Designing a minibinder against a DUF2513 protein

The target is a DUF2513 domain-containing protein from Mycolicibacterium mucogenicum, and the sequence used may be just one of its domains. Its site combines helices, loops and a strand, with both aromatic and polar side chains on offer. The binder has 72 residues and three helices. All structures and outcomes here are model predictions, untested by experiment.

Target sequence: MTEPESGAQNTLRSEILDAAAYDWVPMIEVDQIVTQQQLAAGDSDRFDLVSTVLRALLGEGLVSVGDLPGDGNQVPDWGLSADAAVERVRGMYVDRHGEPEEWQYRIWFGLAQGDDARATSAG

Starting binder: SRPEAQRAFIGLYAEARAAGEEDEFFRTVVEAGPEMLRRAGYPPGASAAQLPFNWEELVEVLRRLLAEKRAQ

In silico complex, binder last:
């Protein structure tokens, strides 16, 4: 294995899930967790870390990602596959990182609804 | 209590969406970043990523900025 389990990955994953369990999470909050917890040494590491963790969370069906729901009780959901969702997040967050209005409050995460939430229930 | 700030943010967004002003709303939200950095004592040019996330401060600053834009 080229790399053992990353403590940074586990930390970011836990913090996103803890925040999402409370309420929806904007992309700026994800980015601030990385900075405040000192999880990445530079932008390249930050972008790789965030992409890896989001791909896992979306692929495992633990969160969904989308626009801020207008009326408050929907979940943020673009309706994309996990890979397509990560690519859209990267096109906004990574490719336009210097354009904060393109990602900070336009990408939102929430706990997944329905079967995915039930699949993770320990009961 | 803690969700009050988040609910207030969503309410401000819903108002802007109903008015067809979503793009301006999100631009204004981003403008809150520099003000929050100044209030926290950061030097000019600091990244908003350096702030711990604070829903209450965000909403307070956002309301002020939106009110200022309405007054123009």
């Amino acid at each position: 294995m080229t790399e053992p389990e990353s403590g940074a990955q586990n930390t970011l994953r836990s913090e996103i899930l803890d925040a999402a369990a409370y309420d929806w999470v904007p992309m700026i909050e994800v980015d601030q967790i990385v900075t405040q917890q000192q999880l990445a040494a530079g932008d390249s590491d930050r972008f790789d870390l965030v992409s890896t963790v989001l791909r896992a969370l979306l692929g495992e069906g633990l969160v969904s990602v989308g626009d801020l729901p207008g009326d408050g009780n929907q979940v943020p959901d673009w309706g994309l596959s996990a890979d397509a969702a990560v690519e859209r997040v990267r096109g906004m967050y990574v490719d336009r990182h210097g354009e904060p209005e393109e990602w900070q409050y336009r990408i939102w995460f929430g706990l997944a609804q329905g079967d995915d939430a039930r699949a993770t229930s320990a009961g | 209590s803690r969700p009050e700030a988040q609910r207030a943010f969503i309410g401000l967004y819903a108002e802007a969406r109903a008015a067809g002003e979503e793009d301006e709303f999100f631009r204004t939200v981003v403008e809150a970043g520099p003000e929050m950095l100044r209030r926290a004592g950061y030097p000019p040019g600091a990244s908003a990523a350096q702030l711990p996330f604070n829903w209450e401060e965000l909403v307070e600053v956002l309301r002020r900025l939106l009110a200022e834009k309405r007054a123009q």

At the start, the binder's first helix lies along target Y22, D23, W24, L68 and W108. Its second and third helices meet target Y105, and the loop between them runs past target Q32, T35 and Q36. Each trial mutates the current lead, initially this design, and is compared with it.

Trial 1 combines F26W in the second helix with A49T in the loop, and the pair is predicted to be neutral. The larger ring keeps target Y105 but leaves R106, while threonine gives up target T35 and only grazes Q32. Two backbone hydrogen bonds from the loop disappear, and a new salt bridge between binder R7 and target D23 may compensate. Neither mutation is kept.

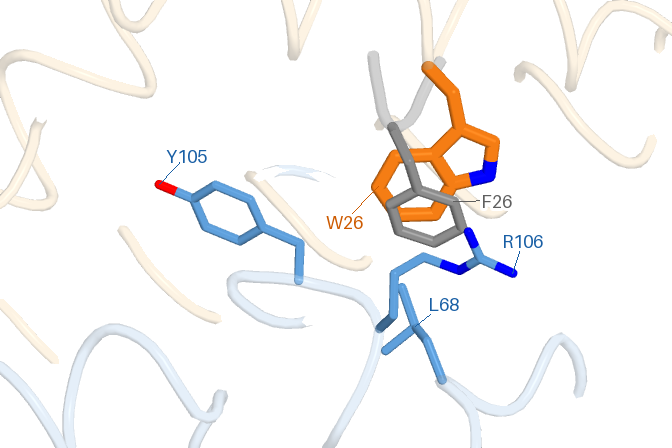
F26W beside target L68, Y105 and R106, with the old side chain gray, the new one orange and target residues blue. Throughout, dashed lines are the polar contacts of just the one model drawn; only those that persist from model to model count as bonds in the text.

Trial 2, A48L in the loop, comes out level in the prediction. Leucine preserves the backbone hydrogen bond to target Q32 and reaches I28, while binder P3 loses target Y22. The added hydrophobic contact brings no net gain, so alanine stays.

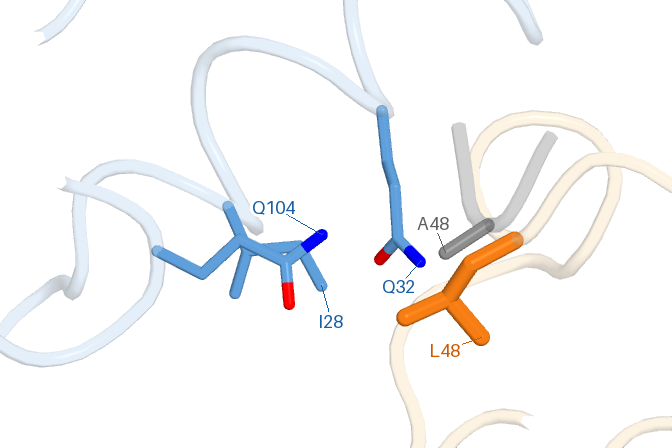
A48L with target I28, Q32 and Q104.

Trial 3, P52Q in the same loop, comes out far behind in the prediction. Proline rests against target Q36, whereas the variant cannot be placed reliably on the target. Proline restricts the backbone, so it may hold the loop in shape for its neighbors' hydrogen bonds.

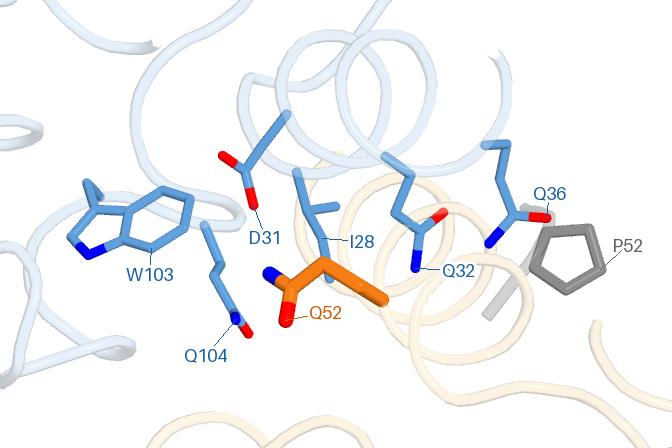
P52Q laid onto the earlier design's pose, near target Q32 and Q36.

Trial 4 pairs P3I in the first helix with F26Q in the second, and the prediction is essentially unchanged. Isoleucine touches target Y22 as proline does. Glutamine retains the contacts with target Y105 and R106 and adds a hydrogen bond to the Y105 backbone. Position 26 apparently need not be aromatic, at least in this pairing. The current lead stands.

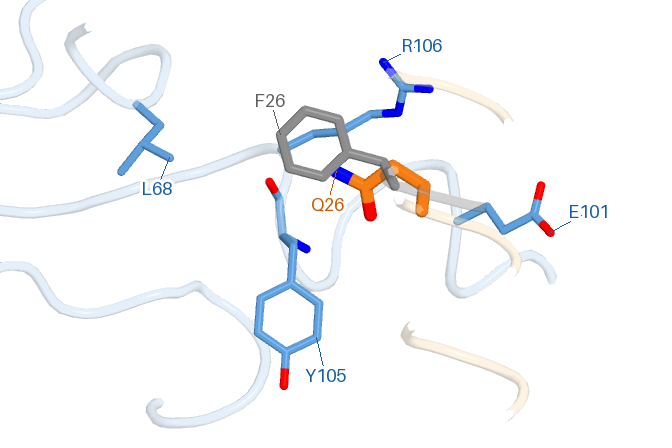
F26Q with target L68, E101, Y105 and R106.

Trial 5 makes Q6I and R17E in the first helix, which together are predicted to be strongly deleterious. In the current lead these positions touch target D23 and G70, but the variant has no dependable docking arrangement. Losing a polar neighbor for the aspartate could matter, as could adding negative charge against an acidic target. The trial cannot separate the two.

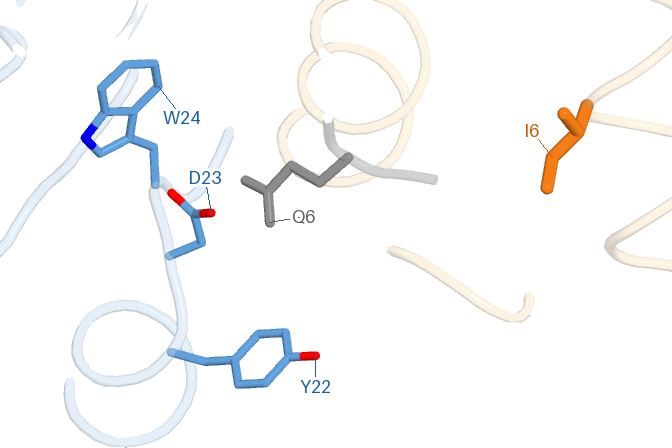
Q6I laid onto the earlier design's pose, beside target Y22, D23 and W24.

Trial 6, L58F in the third helix, is predicted to be neutral. Phenylalanine meets target Y105 just as leucine does, though binder Q50 and L51 lose backbone hydrogen bonds to the target. The extra bulk fits without evident benefit, and leucine remains.

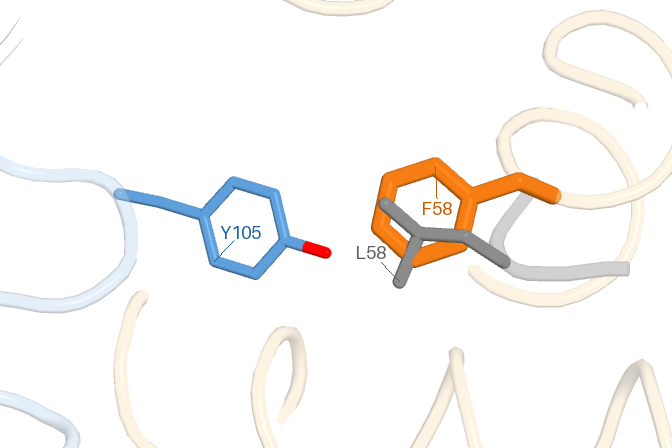
L58F next to target Y105.

Trial 7, A49S in the loop, comes out far ahead in the prediction. Alanine simply touches target T35, while serine keeps that contact and adds a hydrogen bond. A small hydroxyl suits a threonine partner and plausibly anchors the loop, even though binder F53 loses some packing against target Q32. This becomes the current lead.

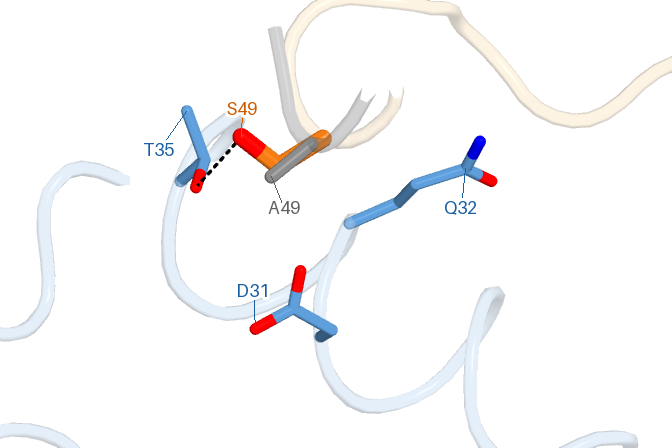
A49S with target D31, Q32 and T35.

Trial 8, R17I in the first helix, is predicted to be beneficial. Arginine only brushes target G70, isoleucine makes no lasting contact with the target, and binder R2 loses target Y22. The contacts do not explain the gain, which may arise within the binder. R17I is carried forward alongside A49S.

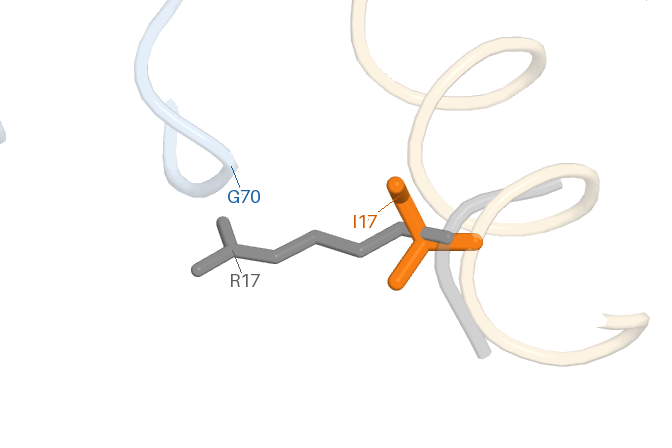
R17I near target G70.

In trial 9, W55F in the third helix falls behind in the prediction. Tryptophan spans target D23 and W108, but phenylalanine reaches only W108. The larger indole ring probably fills this space better, and it is retained.

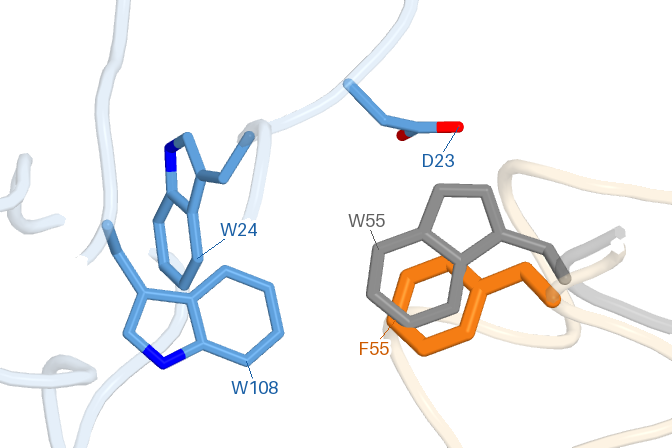
W55F with target D23, W24 and W108.

Trial 10 joins G33H in the second helix to F53A in the loop, and the pair comes out ahead in the prediction. Where glycine has no regular partner, histidine lies against target Y105 and hydrogen bonds to it. Alanine surrenders the phenylalanine's packing against target P26, I28, E29 and Q32, along with a backbone hydrogen bond, and just skims the last two. Elsewhere, binder R2, F9 and I10 gain contacts with target Y22, Y105 and L68, respectively. Removing one ring may make room for the other, but neither mutation can be credited alone. Both enter the current lead.

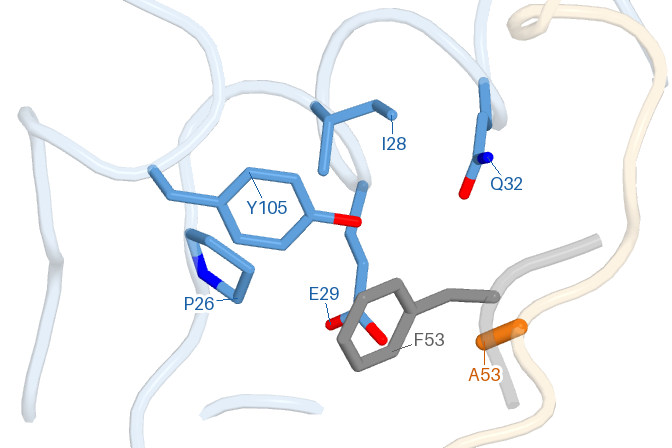
F53A with target P26, I28, E29, Q32 and Y105.

Trial 11, F9T in the first helix, is predicted to be strongly deleterious. Phenylalanine sits among target L68, Y105 and W108, and with threonine no trustworthy complex emerges. A short polar side chain probably leaves this hydrophobic cluster unfilled.

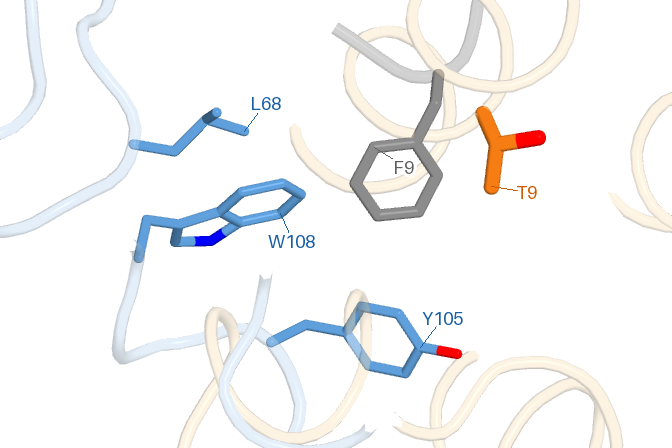
F9T laid onto the earlier design's pose, among target L68, Y105 and W108.

Trial 12 makes I10H, also in the first helix, with a neutral predicted effect. Histidine keeps both of the isoleucine's partners, target W24 and L68, while binder R2 slips off target Y22. This position seems to tolerate a polar ring, but isoleucine stays.

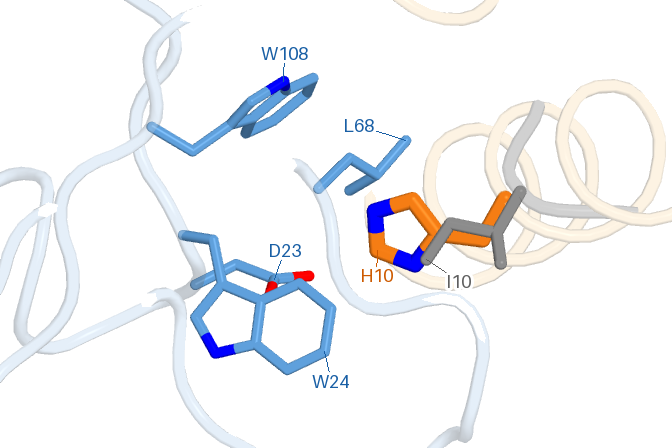
I10H with target D23, W24, L68 and W108.

Trial 13, F9Y, comes out behind in the prediction. Tyrosine touches the same target residues, L68, Y105 and W108, so the contacts alone do not account for the loss. Its hydroxyl may be costly to bury. Together with F9T, this suggests that the position needs both size and a nonpolar surface.

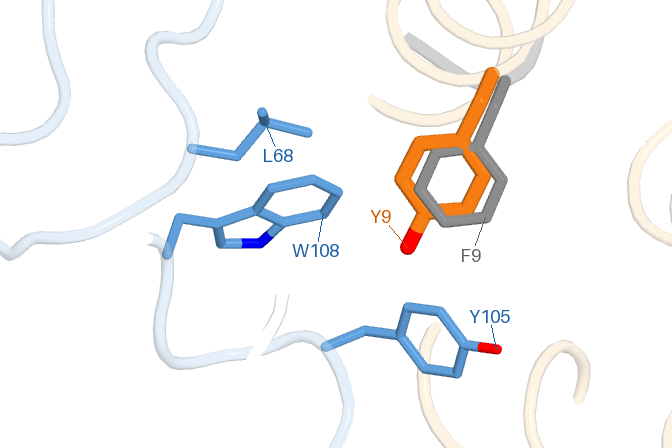
F9Y with target L68, Y105 and W108.

Trial 14, I17K, makes little difference to the prediction. Neither side chain engages the target consistently. Since lysine restores a positive charge without penalty, charge removal is an unlikely explanation for the earlier gain from R17I. The current lead keeps isoleucine.

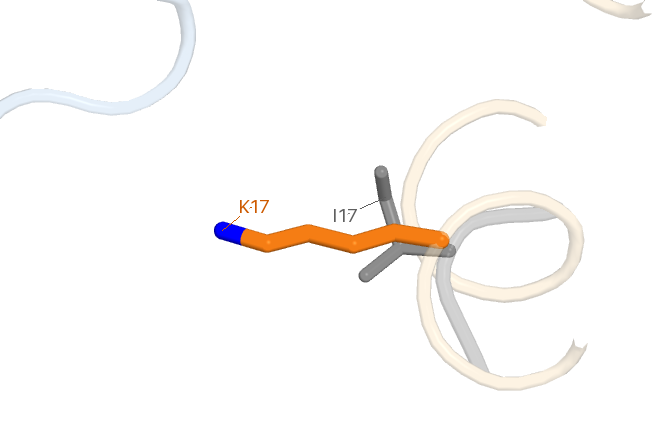
I17K, with no target residue close enough to be drawn.

Trial 15 combines I10H with Q50S in the loop and lands far behind in the prediction. Histidine still meets target W24 and L68, and serine preserves the backbone hydrogen bond to target Q36. Binder W55, however, loses a hydrogen bond to target E29 and its contact with Y105. Because I10H alone is neutral, suspicion falls on Q50S or the combination, perhaps acting through a shift of the third helix.

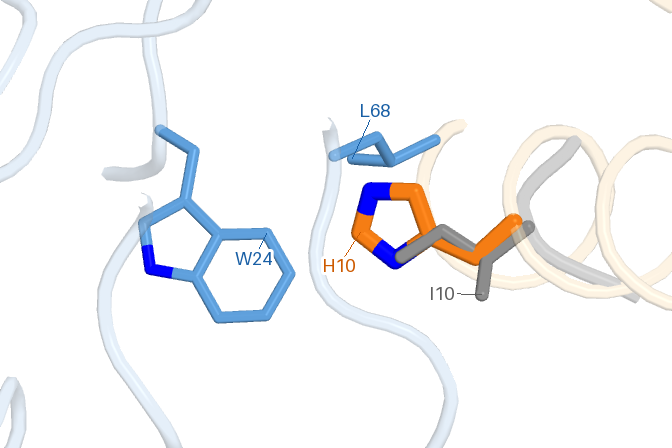
I10H beside target W24 and L68.

Trial 16, S49N in the loop, is predicted to be neutral. Asparagine keeps the hydrogen bond to target T35, adds one to D31 and touches Q32, but loses a backbone hydrogen bond to Q36. That both residues do equally well supports the value of bonding to T35. Serine is retained.

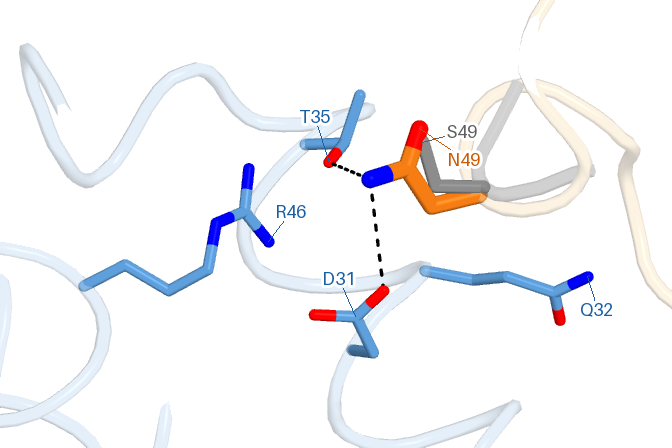
S49N with target D31, Q32, T35 and R46.

Trial 17 pairs A8R with I10H in the first helix, and the predicted effect is strongly deleterious. In the current lead, A8 has no persistent target contact and I10 touches target W24 and L68. The variant yields no reliable pose for comparison. As histidine is tolerated alone, arginine or the pairing is the likely cause, possibly by disturbing the helix next to binder F9.

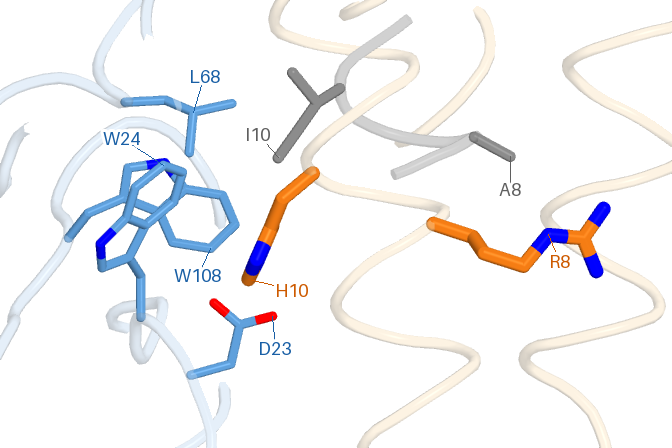
I10H and A8R, with target D23, W24, L68 and W108.

The best design overall is the one from trial 10, carrying R17I, G33H, A49S and F53A. It comes out far ahead of the start in the prediction, and its interface is modelled with confidence.

Final binder: SRPEAQRAFIGLYAEAIAAGEEDEFFRTVVEAHPEMLRRAGYPPGASASQLPANWEELVEVLRRLLAEKRAQ

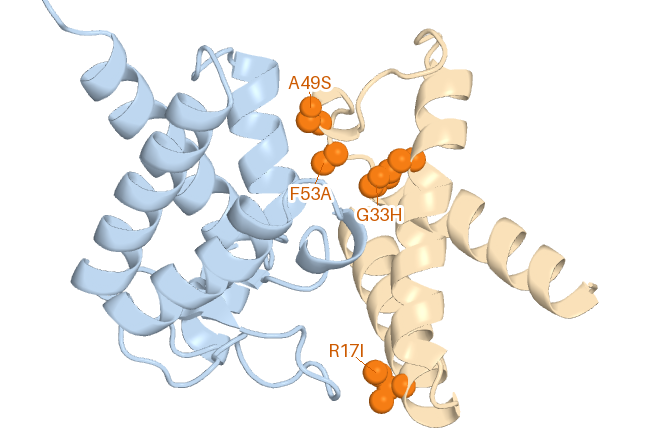
The final complex, with the target pale blue, the binder pale orange and side chains that differ from the start as orange spheres.

Against this target, the predictions favor large hydrophobic side chains around target L68, Y105 and W108: phenylalanine at binder position 9 and tryptophan at 55. Binder F26, V29, H33 and L58 also surround target Y105, with histidine at 33 favored in combination with alanine at 53. A salt bridge from binder D23 to target R106 is present in both the starting and final designs, though no trial tests it.

Along target Q32, T35 and Q36, the predictions favor a loop that offers backbone hydrogen bonds, keeps proline at 52, and places serine or asparagine at 49 to bond with T35. Positions 10, 26, 48 and 58 accept some variation without gain, and isoleucine or lysine serves at 17. The changes to avoid are a small or hydroxyl-bearing residue at 9, a smaller ring at 55 and glutamine at 52, as well as the pairs Q6I with R17E, I10H with Q50S, and A8R with I10H.